The target is a two-component system response regulator from Gammaproteobacteria.

Target sequence: MIGHAKRLMLIDDDEVLCDTLCNAFTRRGFEVKTACDQVSAEKVIESFCPELAVVDLRLGQSSGLHIIKLLKQKDENTKIVMLTGFANIATAVEAVKLGAMQYITKPANVDEILSAFDKIAPDVDTVPPEQPLSVKRLEWEHMHQVLQLCDGNISQAARLLNMHRRTLQRKLAKKPVRS

Starting antibody Fv (each chain numbered sequentially, with heavy and light residues prefixed H: and L:, and target residues unprefixed): VH: QVQLVQSGAEVKKPGASVKVSCKASGYTLADSFTSWVRQAPGQGLEWMGVILTDILTMYAQKLQGRVTMTTDTSTSTAYMELRSLRSDDTAVYYCARLNNLAMDVWGQGTTVTVSS VL: DIQMTQSPSSLSASVGDRVTITCRASEDVSNKFSWYQQKPGKAPKLLIYAASTLHTGVPSRFSGSGSGTDFTLTISSLQPEDFATYYCQQASQTVTFGQGTKLEIK

Folding the sequences together gives this model.
Amino acid sequence: MIGHAKRLMLIDDDEVLCDTLCNAFTRRGFEVKTACDQVSAEKVIESFCPELAVVDLRLGQSSGLHIIKLLKQKDENTKIVMLTGFANIATAVEAVKLGAMQYITKPANVDEILSAFDKIAPDVDTVPPEQPLSVKRLEWEHMHQVLQLCDGNISQAARLLNMHRRTLQRKLAKKPVRS
Amino acid sequence: QVQLVQSGAEVKKPGASVKVSCKASGYTLADSFTSWVRQAPGQGLEWMGVILTDILTMYAQKLQGRVTMTTDTSTSTAYMELRSLRSDDTAVYYCARLNNLAMDVWGQGTTVTVSS
Amino acid sequence: DIQMTQSPSSLSASVGDRVTITCRASEDVSNKFSWYQQKPGKAPKLLIYAASTLHTGVPSRFSGSGSGTDFTLTISSLQPEDFATYYCQQASQTVTFGQGTKLEIK
């Protein structure tokens, strides 16, 4: 831990996802607060002064954009990542213009979210992404990440993944080649 | 002055991949959204996705898992890769600059033919 | 996805005619709506964005109207160069296009 824990805020109306991500980020050393609606988010922003925020636009298009605006008004240095399962180009474009760092579609792993926050400077040597992971490898990595988010709780992870517990156990036992 | 120039026509077999390039000139690619649209022979326009550097990428749900869009700001070039090609992927592929939620500048199109 | 339905799918008209093409969205798209023209063998060309704003360089005989779910493209006096296929487009959620309206010379 470098100095004190960084303050991270999660804004999402999916309580199970919020609890899962909160536990995972807390284990990574963050101080975490959550909010499930605009009213509670406004109060948390004022008292918590988050340094990092994960914002779901699923609260309604206007409420998610309003939260991004409030975060930037409170502290222009707050790093903001959008996390949503709902494709909406007009809202995503506006959120980027308001200062969100990245748009990530659900499901997303904790490492993907943390990677979005770690941008430091323009990377002029950035190359195109390597060949995408195989479909089997992506599935395995996603299942493993959800299990880590659930602190090893197979039953909870299976519920989040919309599969039977036995199915998840079988798929986790077979680690696919990367591509 | 402002233009998008795409790579040349491609002929592919089913199961292969294709990567189409789109070179921007007259504006800064890193500051603009780039959208991809395809058109099968005799058919209408089908949106494939949009990209703004490594900040935002959104794909049409139909193509999720088969398409990857990237940019290289050092060469002012956007790329679209479509994998696991099928015969119904035969189309002209366009890149376009997205501005005001509309495509105001279009590439010339790249014909991709998928046949056995 | 928001479905965009154009009417008619094709029509024939003479030079000088007033032409109206309509587009209906399955959901409210506000003004996040555009019209395109496409000639055979060419890329589409933006005519109108934000439902009614004429794109730079587009002749004033083109106009767009509507908001929400019902949109209209009007060509006030058809010219020989206007024979083309016309597409509507929404970008409220994802991007979807209408099926196109082919405008042919009579």

Every structure and outcome described here comes from computational prediction, and none has been measured.

## Mutant 1: H:L101I

The mutation H:L101I, in CDR-H3, is predicted to be damaging relative to the starting design, which remains the baseline. The leucine rests against A90 and V93, two small nonpolar residues on a target helix, whereas the mutant cannot be placed reliably on the target. Isoleucine is just as large and similarly hydrophobic, so the likely problem is shape: it branches closer to the backbone.

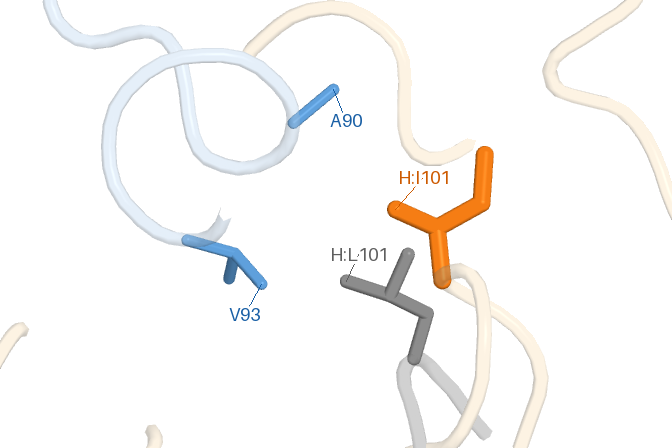
H:L101I beside target A90 and V93, with the old side chain in gray, the new one in orange and the target residues in blue. Only one of the repeated predictions is pictured each time, with dashes for its possible hydrogen bonds; only those that persist from model to model count as bonds in the text.

## Mutant 2: H:D54E

Lengthening an acidic side chain in CDR-H2 with H:D54E is predicted to be harmless. The aspartate only grazes Q102 and K119, and the glutamate keeps a faint contact with K119. Retaining the charge at so peripheral a position apparently changes little, and the baseline stands.

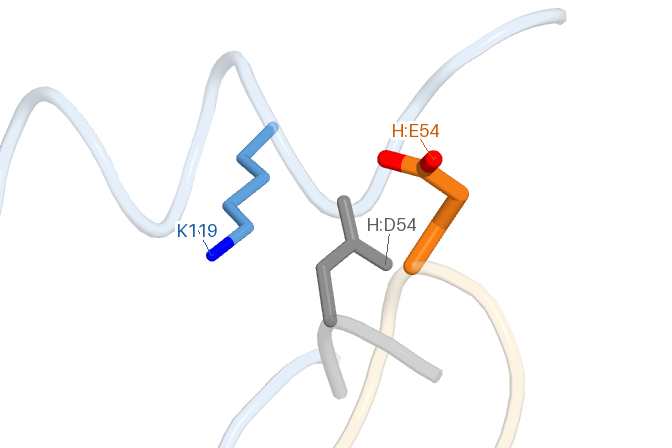
H:D54E shown with target K119.

## Mutant 3: H:M58N and L:S92V

Together, H:M58N in CDR-H2 and L:S92V in CDR-L3 are predicted to be harmful. In the baseline, the methionine lies across A87, N88 and I89, while the serine skims N88, I89 and A90. The mutant has no dependable binding orientation and is set aside. A short polar amide may replace methionine poorly near I89, but the valine could also be responsible.

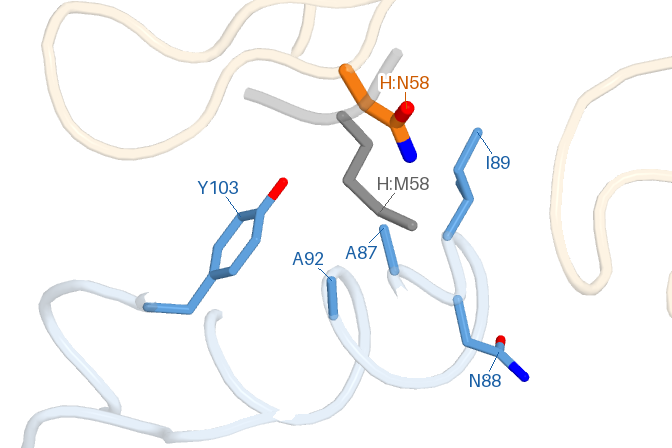
H:M58N among target A87, N88, I89, A92 and Y103.

## Mutant 4: H:D54S

H:D54S is predicted to be tolerated. Serine gives up the marginal contacts with Q102 and K119, while its neighbours gain new ones: H:L52 meets A92, H:T53 meets V96 and H:I55 meets K119. These bring no net improvement, so the baseline is kept. The negative charge at H:54 appears dispensable in this setting.

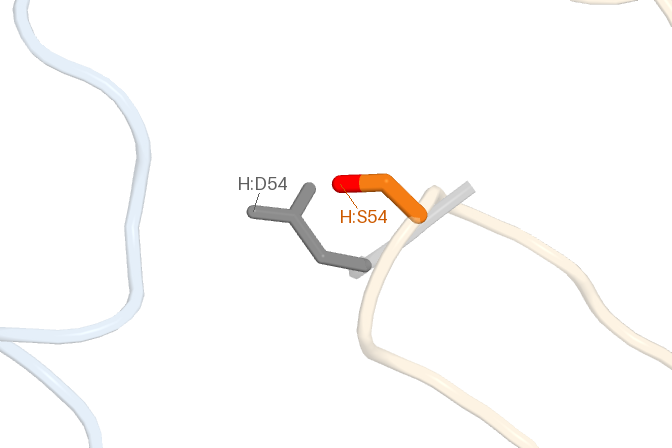
H:D54S, with the old binder laid onto the new pose and no target residue near enough to draw.

## Mutant 5: H:L52W and L:T94R

The pairing of H:L52W in CDR-H2 with L:T94R in CDR-L3 is predicted to be damaging and is dropped. The original residues lightly brush V96 and I89, respectively, and the mutant's placement is too uncertain to assign contacts. Both replacements are much larger, so crowding is plausible, as is a penalty for bringing a charge near the hydrophobic I89.

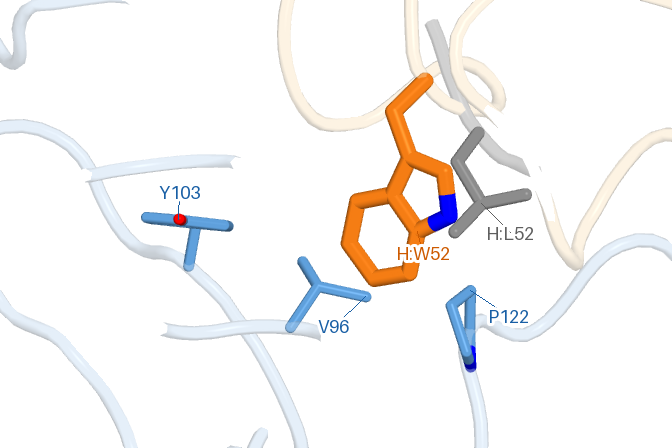
H:L52W near target V96, Y103 and P122.

## Mutant 6: H:F33L and L:T94I

Combining H:F33L in CDR-H1 with L:T94I is predicted to be harmless, without displacing the baseline. Leucine takes over the phenylalanine's contact with V93, and isoleucine stays at the fringe of I89, as threonine does. The antibody shifts, gaining a backbone hydrogen bond from L:S92 to N88 and losing the contact of L:K32 with A90. These changes may roughly cancel.

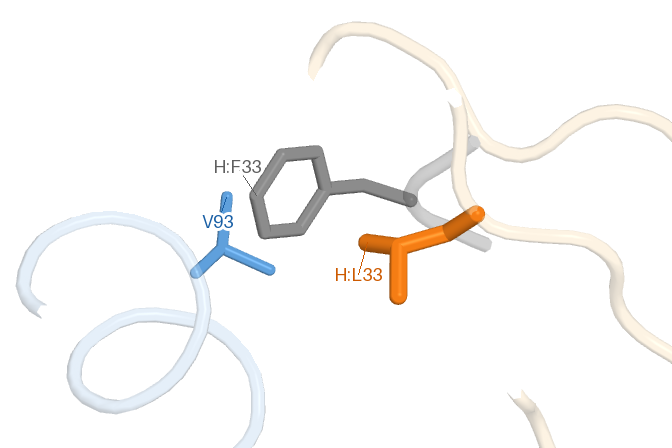
H:F33L next to target V93.

## Mutant 7: H:L101R

H:L101R is predicted to be severely damaging and is discarded. With the leucine that covers A90 and V93 replaced, no trustworthy arrangement of the complex emerges. Arginine is long and charged, and these nonpolar side chains offer nothing to compensate for stripping away its water. Taken with H:L101I, the result suggests that this site is selective for both shape and hydrophobicity.

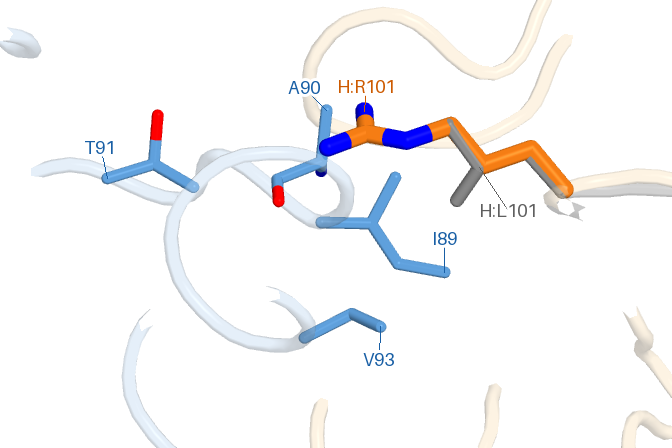
H:L101R laid onto the earlier design's pose, with target I89, A90, T91 and V93.

## Mutant 8: H:F33L and H:M58T

When H:F33L accompanies H:M58T, the result is predicted to be very harmful, and the baseline holds. The original residues contact V93 and the stretch from A87 to I89, respectively, but the mutant's position is unresolved. Because H:F33L is tolerated in mutant 6, suspicion falls on threonine, another short polar replacement at H:58, although no mutant tests it alone.

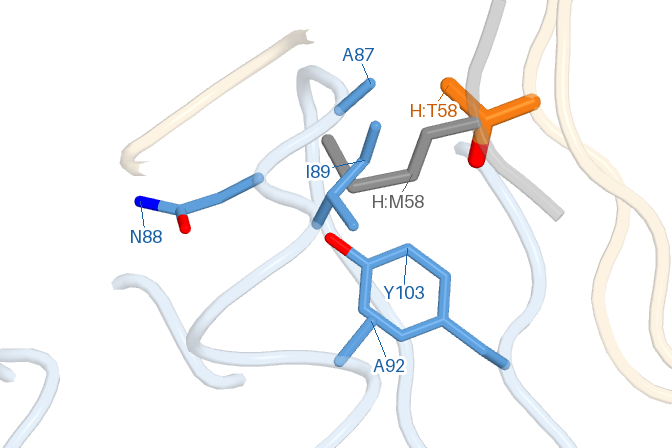
H:M58T with target A87, N88, I89, A92 and Y103.

## Mutant 9: H:L56Y and H:N99E

H:L56Y in CDR-H2 and H:N99E in CDR-H3 are jointly predicted to be advantageous, and both enter the baseline. Where leucine touches V96 and Y103, tyrosine sits against A92 and Y103, a surface that could suit an aromatic ring. Elsewhere, L:Q93 gains contact with N88, and H:M58 loses its packing with A87 and I89. Neither asparagine nor glutamate at H:99 engages the target consistently, so any contribution from that mutation is probably indirect. The gain cannot be assigned to either mutation alone.

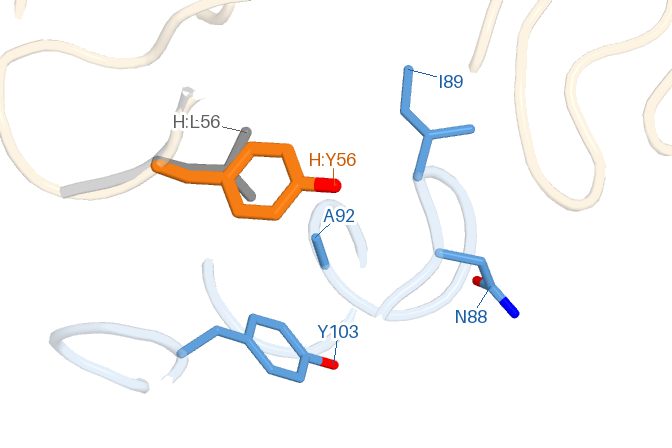
H:L56Y with target N88, I89, A92 and Y103, the old binder being laid onto the new pose.

## Mutant 10: H:Y56L and L:K32Y

The reversion H:Y56L, made alongside L:K32Y in CDR-L1, is predicted to be tolerated. Leucine now reaches the same A92 and Y103 as the tyrosine, L:Y32 keeps the lysine's contact with A90, and H:M58 regains I89. An aromatic ring therefore seems optional at H:56, unless the light-chain mutation masks its loss. Neither mutation is carried forward.

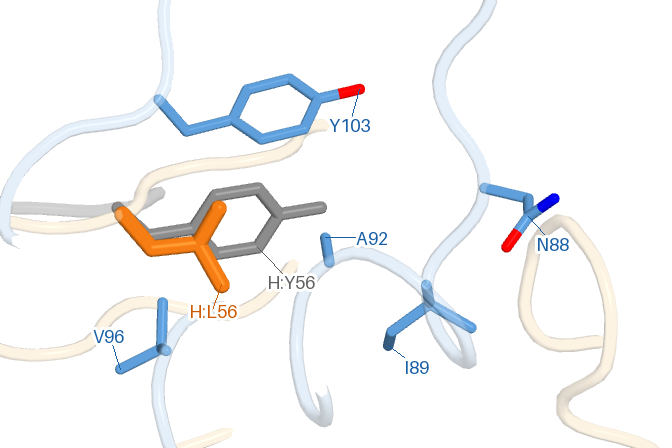
H:Y56L amid target N88, I89, A92, V96 and Y103.

## Mutant 11: H:F33V and H:Y56F

H:F33V with H:Y56F is predicted to be harmless and leaves the baseline unchanged. Phenylalanine at H:56 retains A92 and Y103, suggesting that these contacts do not need the hydroxyl. At H:33, a ring spanning V93 and V96 becomes a valine that scarcely reaches V93. H:L101 also loses V93, and L:S92 loses its backbone hydrogen bond with A90, while H:M58 recovers I89. The contacts do not fully explain why these losses cost so little.

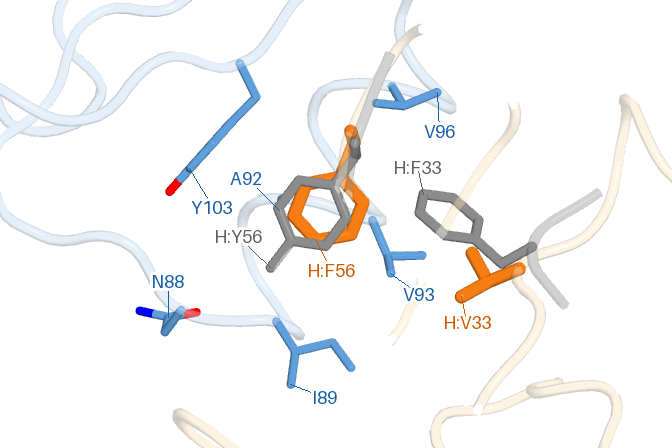
H:Y56F and H:F33V with target N88, I89, A92, V93, V96 and Y103.

## Mutant 12: H:D54E and L:S92Y

Introducing H:D54E and L:S92Y together is predicted to be harmful, so neither is retained. At H:54, glancing contacts with Q102, K119, I120 and A121 give way to a backbone hydrogen bond to Q102. The tyrosine preserves the serine's main-chain hydrogen bond with A90. Nothing here clearly accounts for the decline. Since H:D54E alone is harmless in the starting design, the bulky tyrosine is the likelier cause, though the baseline has since changed.

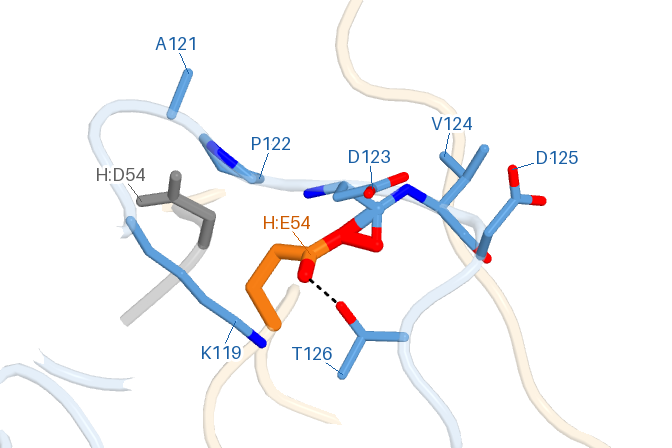
H:D54E near target K119 and the stretch from A121 to T126.

## Mutant 13: H:L52T and L:T94G

The double mutation H:L52T and L:T94G is predicted to be highly damaging, and the baseline is retained. There, H:L52 leans on V96 and L:T94 just reaches I89, whereas the mutant yields no credible binding geometry. Threonine brings a hydroxyl to a nonpolar surface, and glycine may loosen CDR-L3, whose backbone bonds to the target. Either effect, or both, could underlie the loss.

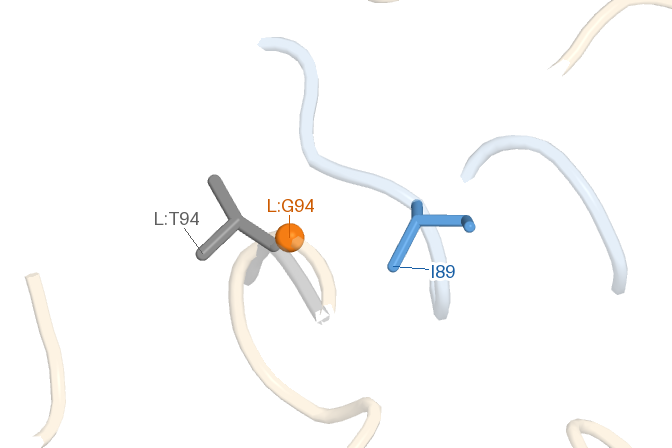
L:T94G laid onto the earlier design's pose, beside target I89.

## Mutant 14: H:F33E and L:V95T

H:F33E, coupled with L:V95T in CDR-L3, is predicted to be damaging and is not adopted. The phenylalanine covers V93 and V96, and L:V95 lies at the edge of I89. Where the mutant would sit is unclear. Both mutations add polarity opposite hydrophobic side chains, and burying a carboxylate against two valines is plausibly costly, although the two effects cannot be separated.

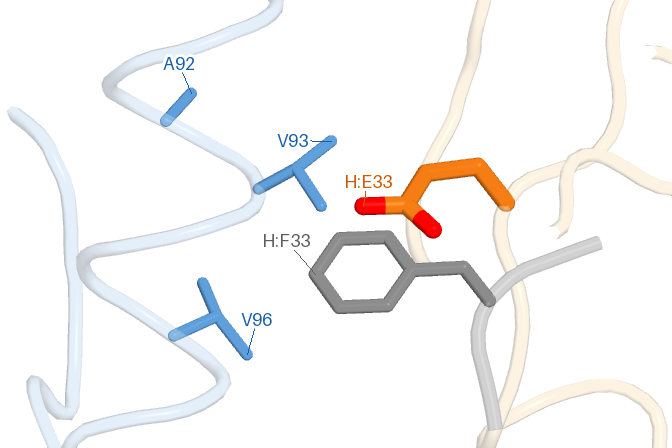
H:F33E facing target A92, V93 and V96.

## Mutant 15: H:I55R and H:M58P

Two CDR-H2 mutations, H:I55R and H:M58P, are together predicted to be helpful, and both join the baseline. Whereas isoleucine rests on Q102, arginine lies along I104 and forms hydrogen bonds with S115, including its backbone. At H:58, the methionine's contact with N88 is exchanged for a proline contact with I89.

The antibody also shifts. Framework residue H:W47 meets I89 as H:L98 leaves it, H:L52 moves from V96 to I89, and H:T53 forms a hydrogen bond with Q102. Arginine's reach and hydrogen-bond donors may suit this polar edge, while proline's compact nonpolar ring may suit I89 better than asparagine or threonine would. The credit belongs to the pair.

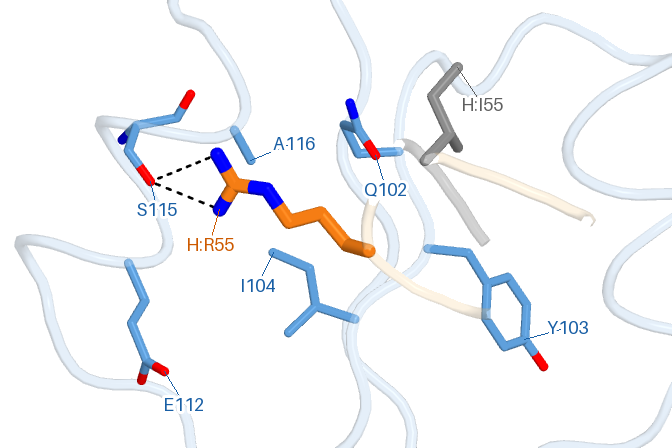
H:I55R with target Q102, Y103, I104, E112, S115 and A116, the old binder being laid onto the new pose.

## Mutant 16: H:F33Y and L:A91F

Adding H:F33Y and the CDR-L3 mutation L:A91F is predicted to be very harmful, and both are rejected. Tyrosine maintains the contacts with V93 and V96, and the new phenylalanine presses against I89 and A90, which alanine only skims. However, H:L52 loses I89 and L:Q93 loses N88. The added bulk may displace these neighbours, or the hydroxyl may be poorly accommodated, but the contacts hardly explain so large a decline.

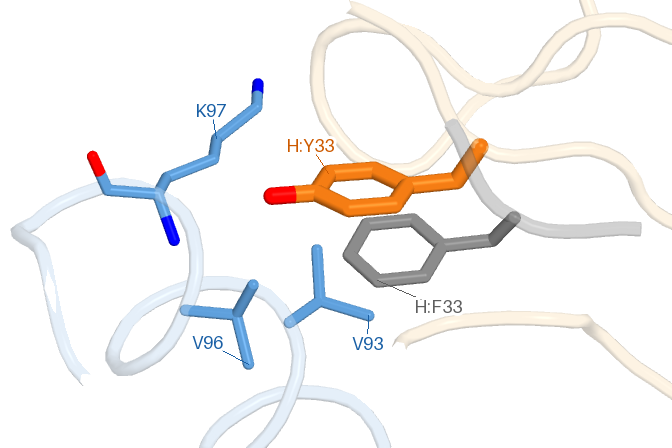
H:F33Y alongside target V93, V96 and K97.

## Mutant 17: H:L52V

On its own, H:L52V is predicted to be advantageous, and it is carried forward. The leucine contacts I89, whereas valine settles against A92 and V93. A shorter side chain that remains nonpolar probably fits this helix more closely. That reading is consistent with the poor outcomes for bulky tryptophan and polar threonine here, although each comes with a second mutation.

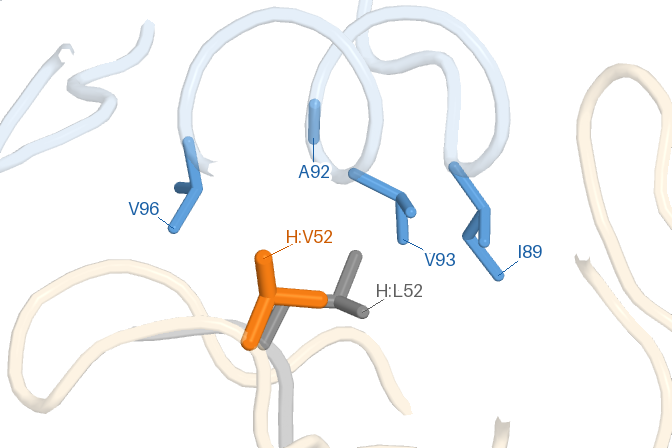
H:L52V with target I89, A92, V93 and V96.

## The resulting design

Mutant 17 is the best design overall, carrying H:L52V, H:I55R, H:L56Y, H:M58P and H:N99E. Relative to the starting design, this combination is predicted to be strongly advantageous, and its interface is modelled with confidence.

Final sequence: VH: QVQLVQSGAEVKKPGASVKVSCKASGYTLADSFTSWVRQAPGQGLEWMGVIVTDRYTPYAQKLQGRVTMTTDTSTSTAYMELRSLRSDDTAVYYCARLENLAMDVWGQGTTVTVSS VL: DIQMTQSPSSLSASVGDRVTITCRASEDVSNKFSWYQQKPGKAPKLLIYAASTLHTGVPSRFSGSGSGTDFTLTISSLQPEDFATYYCQQASQTVTFGQGTKLEIK

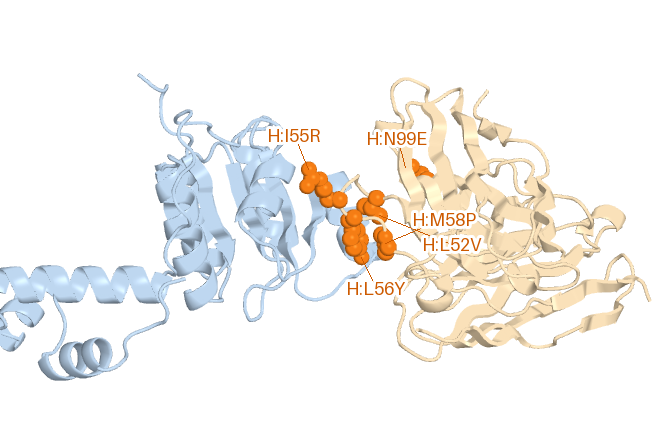
The whole final complex, with the target in pale blue, the binder in pale orange and the side chains that differ from the start as orange spheres.

## What the target favors

The predictions favor closely fitted nonpolar side chains over the helical surface formed by I89, A90, A92, V93 and V96. H:W47, H:V50 and H:P58 gather around I89, while H:V52 and H:L101 meet V93 and the nearby alanines. Valine at H:52 and leucine at H:101 have the most direct support, from single mutations. H:F33 spans V93, V96 and K97, and H:Y56 lies against A87, A92, Y103 and T105. Both positions accept some other hydrophobic residues in the combinations tested.

Polar groups are favored at the border, where H:T53, H:D54 and H:R55 form hydrogen bonds with Q102 and the long arginine also reaches S115. In the light chain, L:K32 rests against A90, and the backbones of L:S92 and L:Q93 pair with those of A90 and I89.

The predictions argue against isoleucine or arginine at H:101. Less directly, since the evidence comes from paired mutations, they disfavor polar or charged replacements at H:33, H:52 and H:58, large aromatic residues at H:52, L:91 and L:92, and arginine or glycine at L:94.